Fitting a nanobody to a charged site on a TIGR03067 domain

A protein surface crowded with aspartates and lysines is awkward to bind. Charged groups are comfortable in water, so a binder has to replace the interactions it strips away, and any nonpolar side chains among them must be reached without burying an unpaired charge. That was the problem posed by this site on a TIGR03067 domain-containing protein from Gemmata.

The target: MRIPLLTVLTTIALVLAPARGADETTEKELKRFQGEWKVVELTKDGETRKRDKLKDQAWSFKGDKLVPLDNKDDVATIKIDPSKKPAALDIIDKSGDRVESIYKFTGDDKLTICGQTDGKRPTEFAAKKGSGAMLFVLERVKK

The starting binder, a 113-residue nanobody: QVQLQESGGGLVQPGGSLRLSCAASGTSIRNSIMGWYRQAPGKERELVASIGSRGRTKYAESVEGRFTISRDNVKNTLYLQMNSLKPEDTAMYYCRDFLGLSWGQGTQVTVSS

The structures and binding outcomes here were all predicted by computer, and none was measured. Residues are numbered sequentially along each chain, not by an antibody scheme. Each trial made swaps in the best design so far, called the reference, and was compared with it.

1. S53->V + L99->V changed two binder loops. In CDR2, S53 had a backbone hydrogen bond to target D97, while in CDR3, L99 lay against target W59, P68 and I91. As for this pair, the binder ended up with far worse predicted binding. No reliable bound arrangement emerged. Valine is shorter than leucine and may have fitted that nonpolar cluster poorly, but the two swaps could not be judged separately.

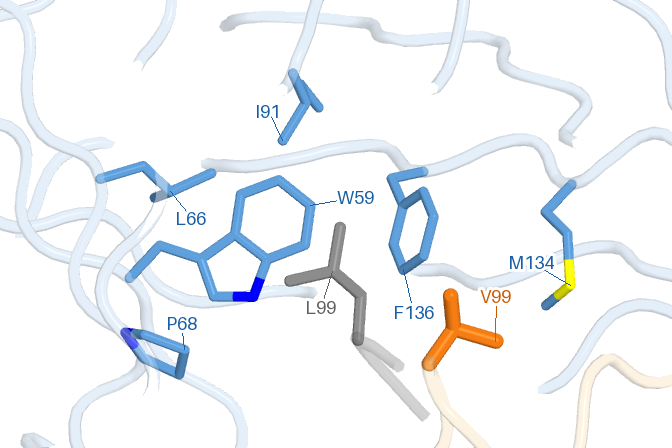
L99->V near target W59, P68 and I91, with the old side chain gray, the new one orange and target residues blue. Dashes in these pictures mark polar contacts in a single prediction; a bond that most other predictions lack is treated as absent in the text.

2. L99->I acted alone on the binder leucine that met target W59, P68 and I91. When this swap was examined, predicted binding was greatly diminished. The model again could not place the binder with confidence. Isoleucine is as large and greasy as leucine but branches closer to the backbone, which suggested that shape mattered here as well as hydrophobicity.

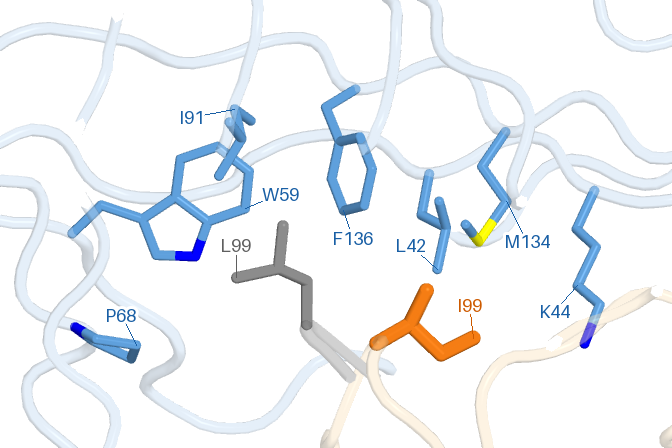
L99->I with target W59, P68, I91 and F136.

3. R54->E + F98->Y reversed a charge in CDR2 and added a hydroxyl in CDR3. Binder R54 had only grazed target D97 and G119, whereas F98 rested against target D74, I91, D93 and V99. The short version for the pair: likely worse binding. E54 found no lasting partner. Y98 stayed beside target D74 and D93 and hydrogen-bonded to the D74 backbone, but lost I91 and V99. Either the lost nonpolar contact or a new negative charge near target aspartates could have been responsible.

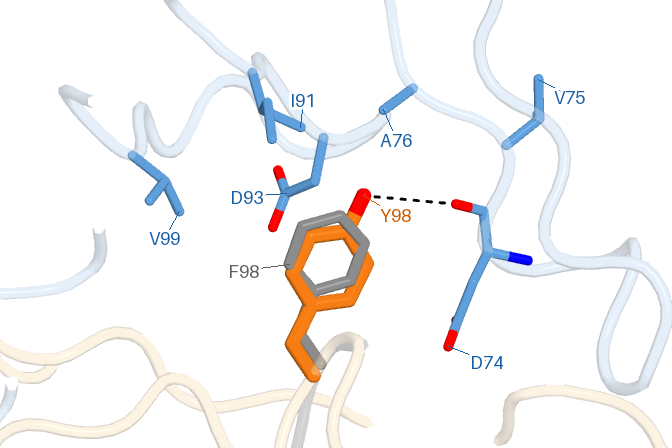
F98->Y among target D74, I91, D93 and V99.

4. L101->Q put an amide in place of a CDR3 leucine that leaned on target L42. In this variant, predicted recognition of the target was poorer. Q101 merely brushed target R49, Q57 and D70. Hydrogen bonds appeared elsewhere, but binder I33, Y37 and L47 each gave up an interaction. A long polar side chain may have been hard to accommodate beside the target leucine.

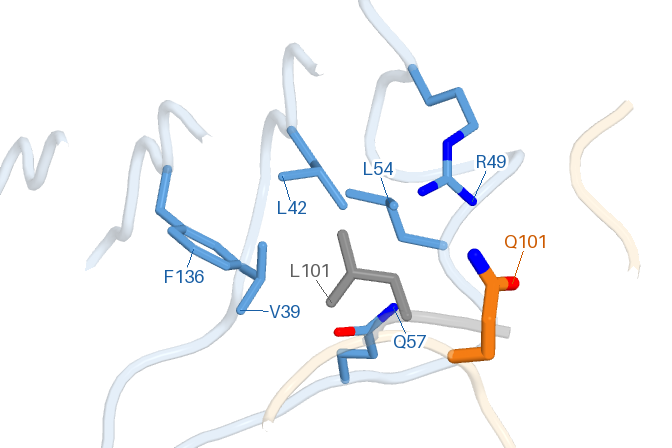
L101->Q near target L42, R49, L54 and Q57.

5. R96->A removed the CDR3 arginine that formed a salt bridge with target D70. Swapped into the reference, it severely impaired modelled binding. The complex had no dependable pose. Alanine has neither the reach nor the charge to pair with an aspartate, so that bridge was probably an important anchor.

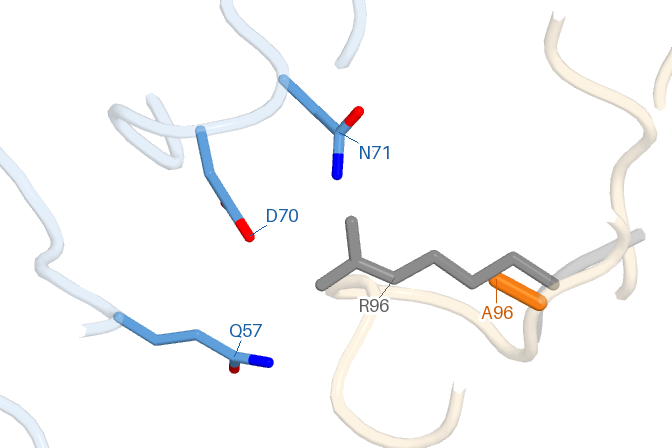
R96->A with target Q57, D70 and N71.

6. L99->A cut the binder side chain facing target W59, P68 and I91 down to a methyl group. As for this swap, the binder came out far worse in the prediction. Its position on the target became uncertain. Alanine presumably left empty the space that leucine had filled.

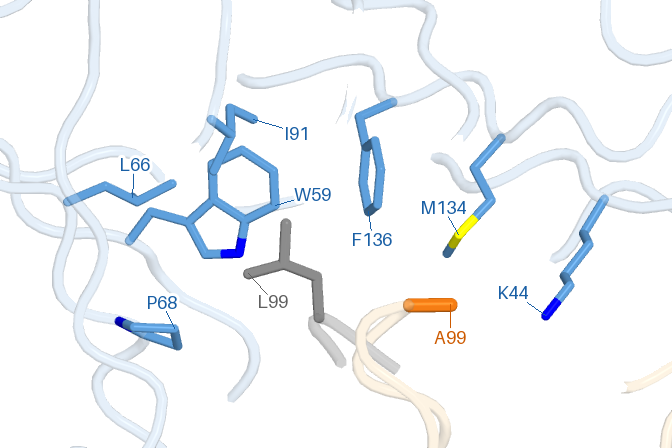
L99->A laid onto the earlier design's pose, with target W59, L66, P68, I91 and F136.

7. L101->R placed a positive charge where the binder's leucine had touched target L42. Here the computed binding was diminished. R101 made only glancing contact with target Q57, and binder T27 lost its hydrogen bond to target D45. Like glutamine, arginine seemed to bring polar bulk that found no good partner.

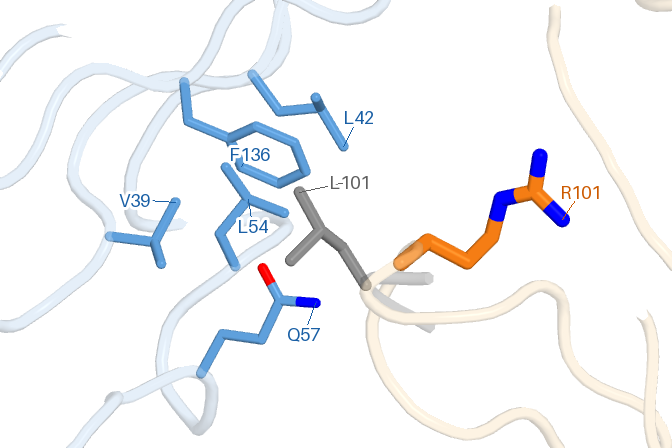
L101->R near target L42, L54 and Q57.

8. S32->Y enlarged a CDR1 serine that had scarcely reached target K44 and T117. The short version: likely better binding. Y32 settled against target K44, G132 and M134, and neighboring binder N31 gained contact with G132 too. An aromatic ring can lie along methionine and the hydrocarbon stem of lysine, so it probably put unused surface to work. This design became the reference.

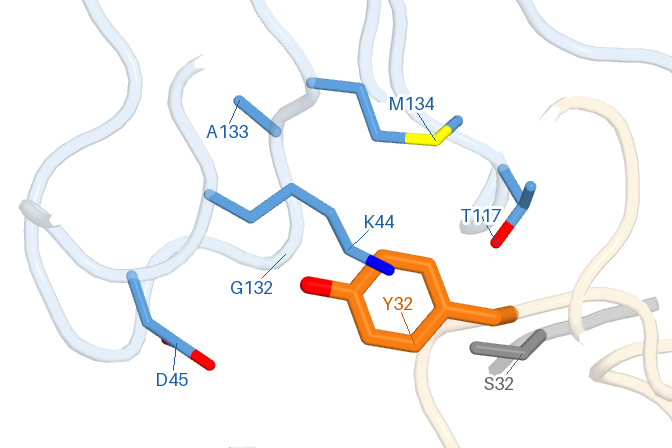
S32->Y with target K44, D45, G132 and M134.

9. R96->Y offered a large neutral side chain in place of the binder arginine paired with target D70. In this variant, computed recognition was far poorer. No convincing complex formed in the model. With both alanine and tyrosine faring badly, the missing positive charge looked a likelier cause than size.

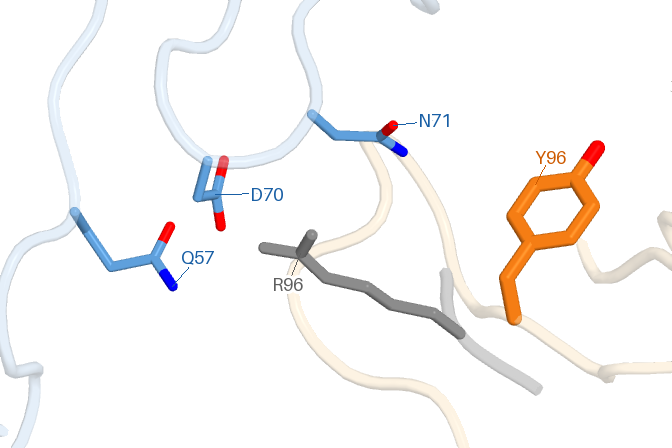
R96->Y beside target Q57, D70 and N71.

10. S53->K + F98->E introduced two charges. In the reference, binder S53 now hydrogen-bonded to target T117, and F98 still met target D74, I91, D93 and V99. Swapped in together, they sharply impaired predicted binding. The model could not settle on a pose. Glutamate between two target aspartates would be expected to repel them, although the lysine may also have contributed.

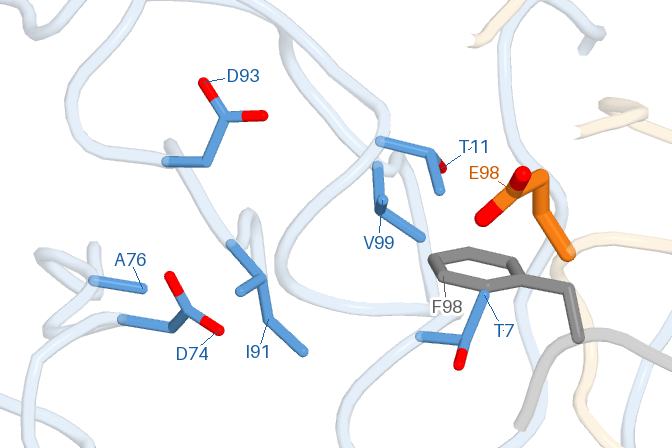
F98->E with target D74, I91, D93 and V99.

11. F98->K gave a positive charge to the binder position that touched target D74, I91, D93 and V99. As for this swap, the binder ended up with much worse modelled binding. K98 did form salt bridges with target D93 and D97, but the ring's contacts were gone, and binder Y37 and L47 lost their hydrogen bonds to target D74 and D73. Charge pairing apparently could not replace a ring that covered nonpolar surface.

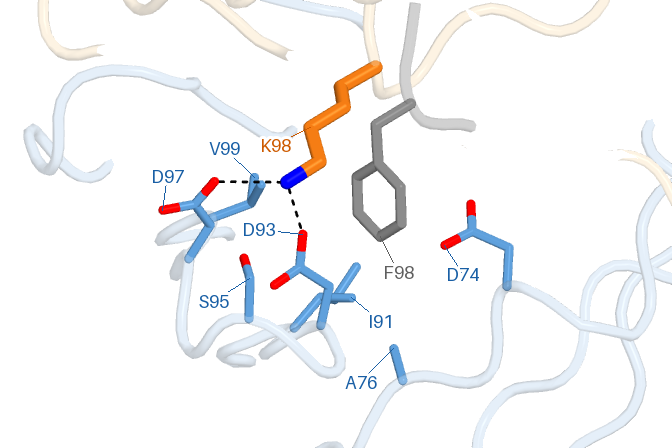
F98->K among target D74, I91, D93, D97 and V99.

12. K58->Y replaced a CDR2 lysine that rested on target S95. On examination, predicted binding was greatly enhanced. Y58 lay against both target K94 and S95. Binder G52 and R56 also engaged target D97, although binder V2 lost a backbone hydrogen bond to target R49. Tyrosine plausibly helped by giving this loop a broad surface and removing a like charge near target K94. The swap joined S32->Y in the reference.

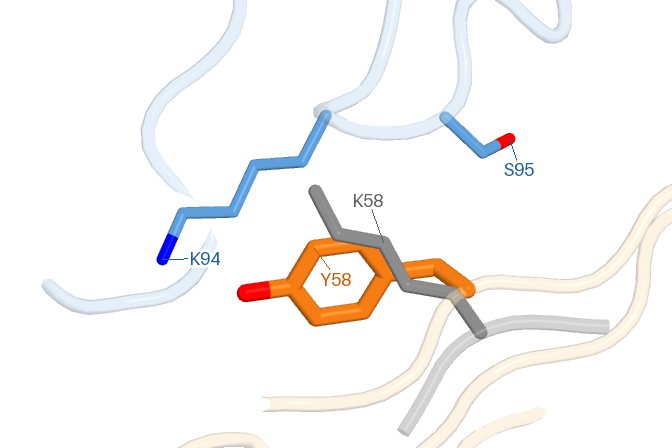
K58->Y next to target K94 and S95.

13. S28->T + L101->G altered CDR1 and CDR3. Binder S28 had no persistent target contact, while L101 now touched target L42 and L54 and made a backbone hydrogen bond to Q57. The short version for these two: likely better binding. T28 only skimmed target D45, and G101 kept the backbone bond while giving up the leucine contacts. Binder Y32 gained a hydrogen bond to target D45, and framework R45 reached target D70 and N71. Glycine may have let the loop settle without the polar bulk of glutamine or arginine, but neither swap was tested alone. Both were carried forward.

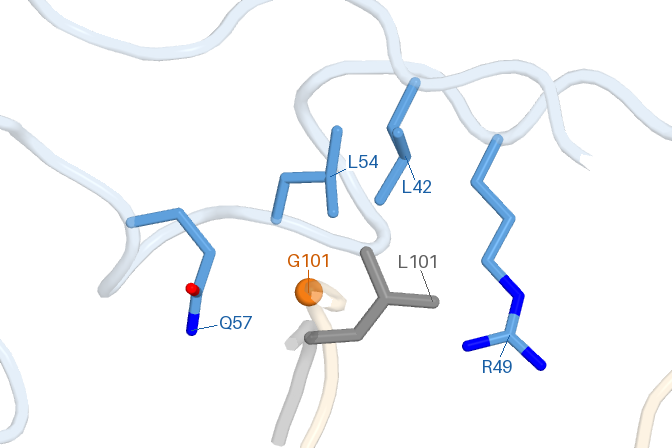
L101->G with target L42, R49, L54 and Q57.

14. F98->L kept the binder side chain nonpolar but removed the ring that met target D74, I91, D93 and V99. In this variant, predicted recognition was much poorer. L98 still touched the two aspartates but no longer I91 or V99, and binder R54 lost a salt bridge to target D118. Hydrophobicity alone seemed insufficient without phenylalanine's reach and flat shape.

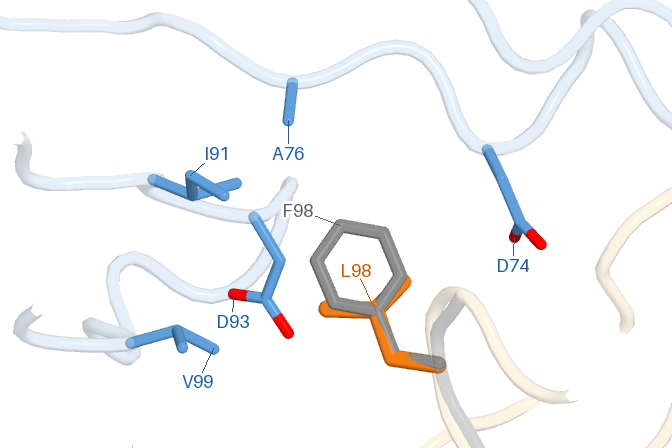
F98->L among target D74, I91, D93 and V99.

15. R54->N neutralized a CDR2 arginine that by now lay against target D118 and formed a salt bridge with it. Swapped into the reference, it left predicted binding about the same. N54 had only faint contact with target D97 and D118. The bridge was perhaps worth little more than the interactions each charge could make with water. The reference kept its arginine.

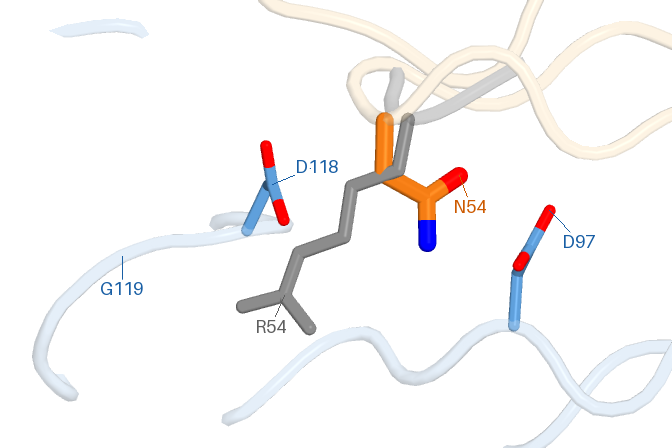
R54->N near target D97, D118 and G119.

16. T57->R lengthened a CDR2 residue that had only lightly met target S95. As for this swap, the binder was predicted to bind about as well as before. R57 made no regular contact with the target, probably because it faced solvent. Binder R54 lost its bridge to target D118, again with no clear penalty. The swap was not kept.

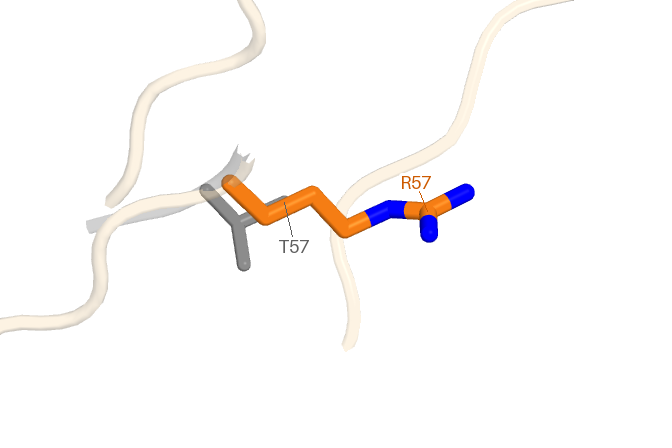
T57->R, with no target residue close enough to be drawn.

17. L99->R put a charge at the binder position now surrounded by target W59, L66, P68, I91 and F136. Here modelled binding was drastically diminished. No trustworthy pose remained. Arginine was probably too long and too polar for a pocket in which even other nonpolar side chains had fared badly.

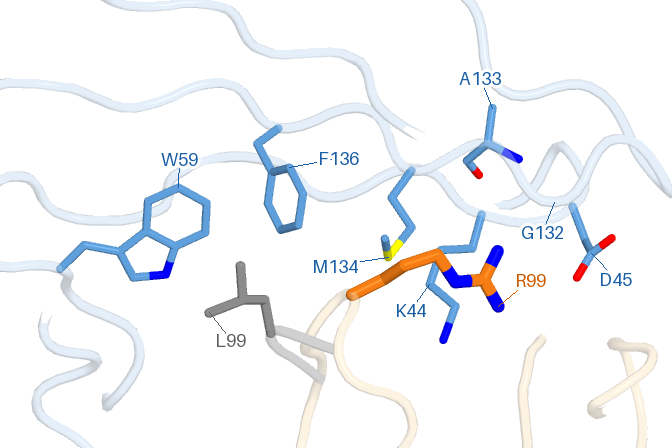
L99->R laid onto the earlier design's pose, with target K44, W59, M134 and F136.

The best design overall came from trial 13 and carried S28->T + S32->Y + K58->Y + L101->G. It was predicted to bind far better than the start, with a confidently modelled interface.

Its sequence: QVQLQESGGGLVQPGGSLRLSCAASGTTIRNYIMGWYRQAPGKERELVASIGSRGRTYYAESVEGRFTISRDNVKNTLYLQMNSLKPEDTAMYYCRDFLGGSWGQGTQVTVSS

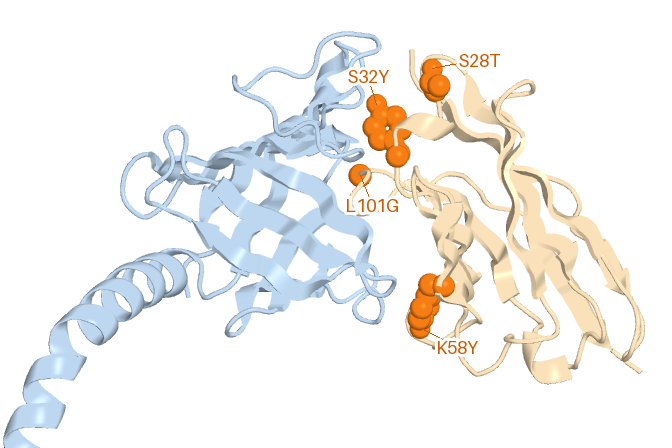
The whole final complex, with the target pale blue, the binder pale orange and side chains that differ from the start as orange spheres.

The predictions favor a binder anchored by three CDR3 side chains. Position 96 calls for arginine to pair with target D70. Position 98 calls for phenylalanine, reaching past target aspartates to I91 and V99, and position 99 for leucine in the pocket of target W59, L66, P68, I91 and F136. Around this core they favor tyrosine at binder position 32, against target K44, G132 and M134, and at position 58, against target K94 and S95. Glycine at binder position 101 was favored in company with threonine at 28, while positions 54 and 57 each tolerated a polar substitute.

The same predictions argue against removing the charge at binder position 96, shrinking, rebranching or charging the leucine at 99, replacing the ring at 98, or placing a long polar side chain at 101. Despite all its charges, this target seemed to want only particular ones paired, and otherwise to favor well-fitted rings and nonpolar contact.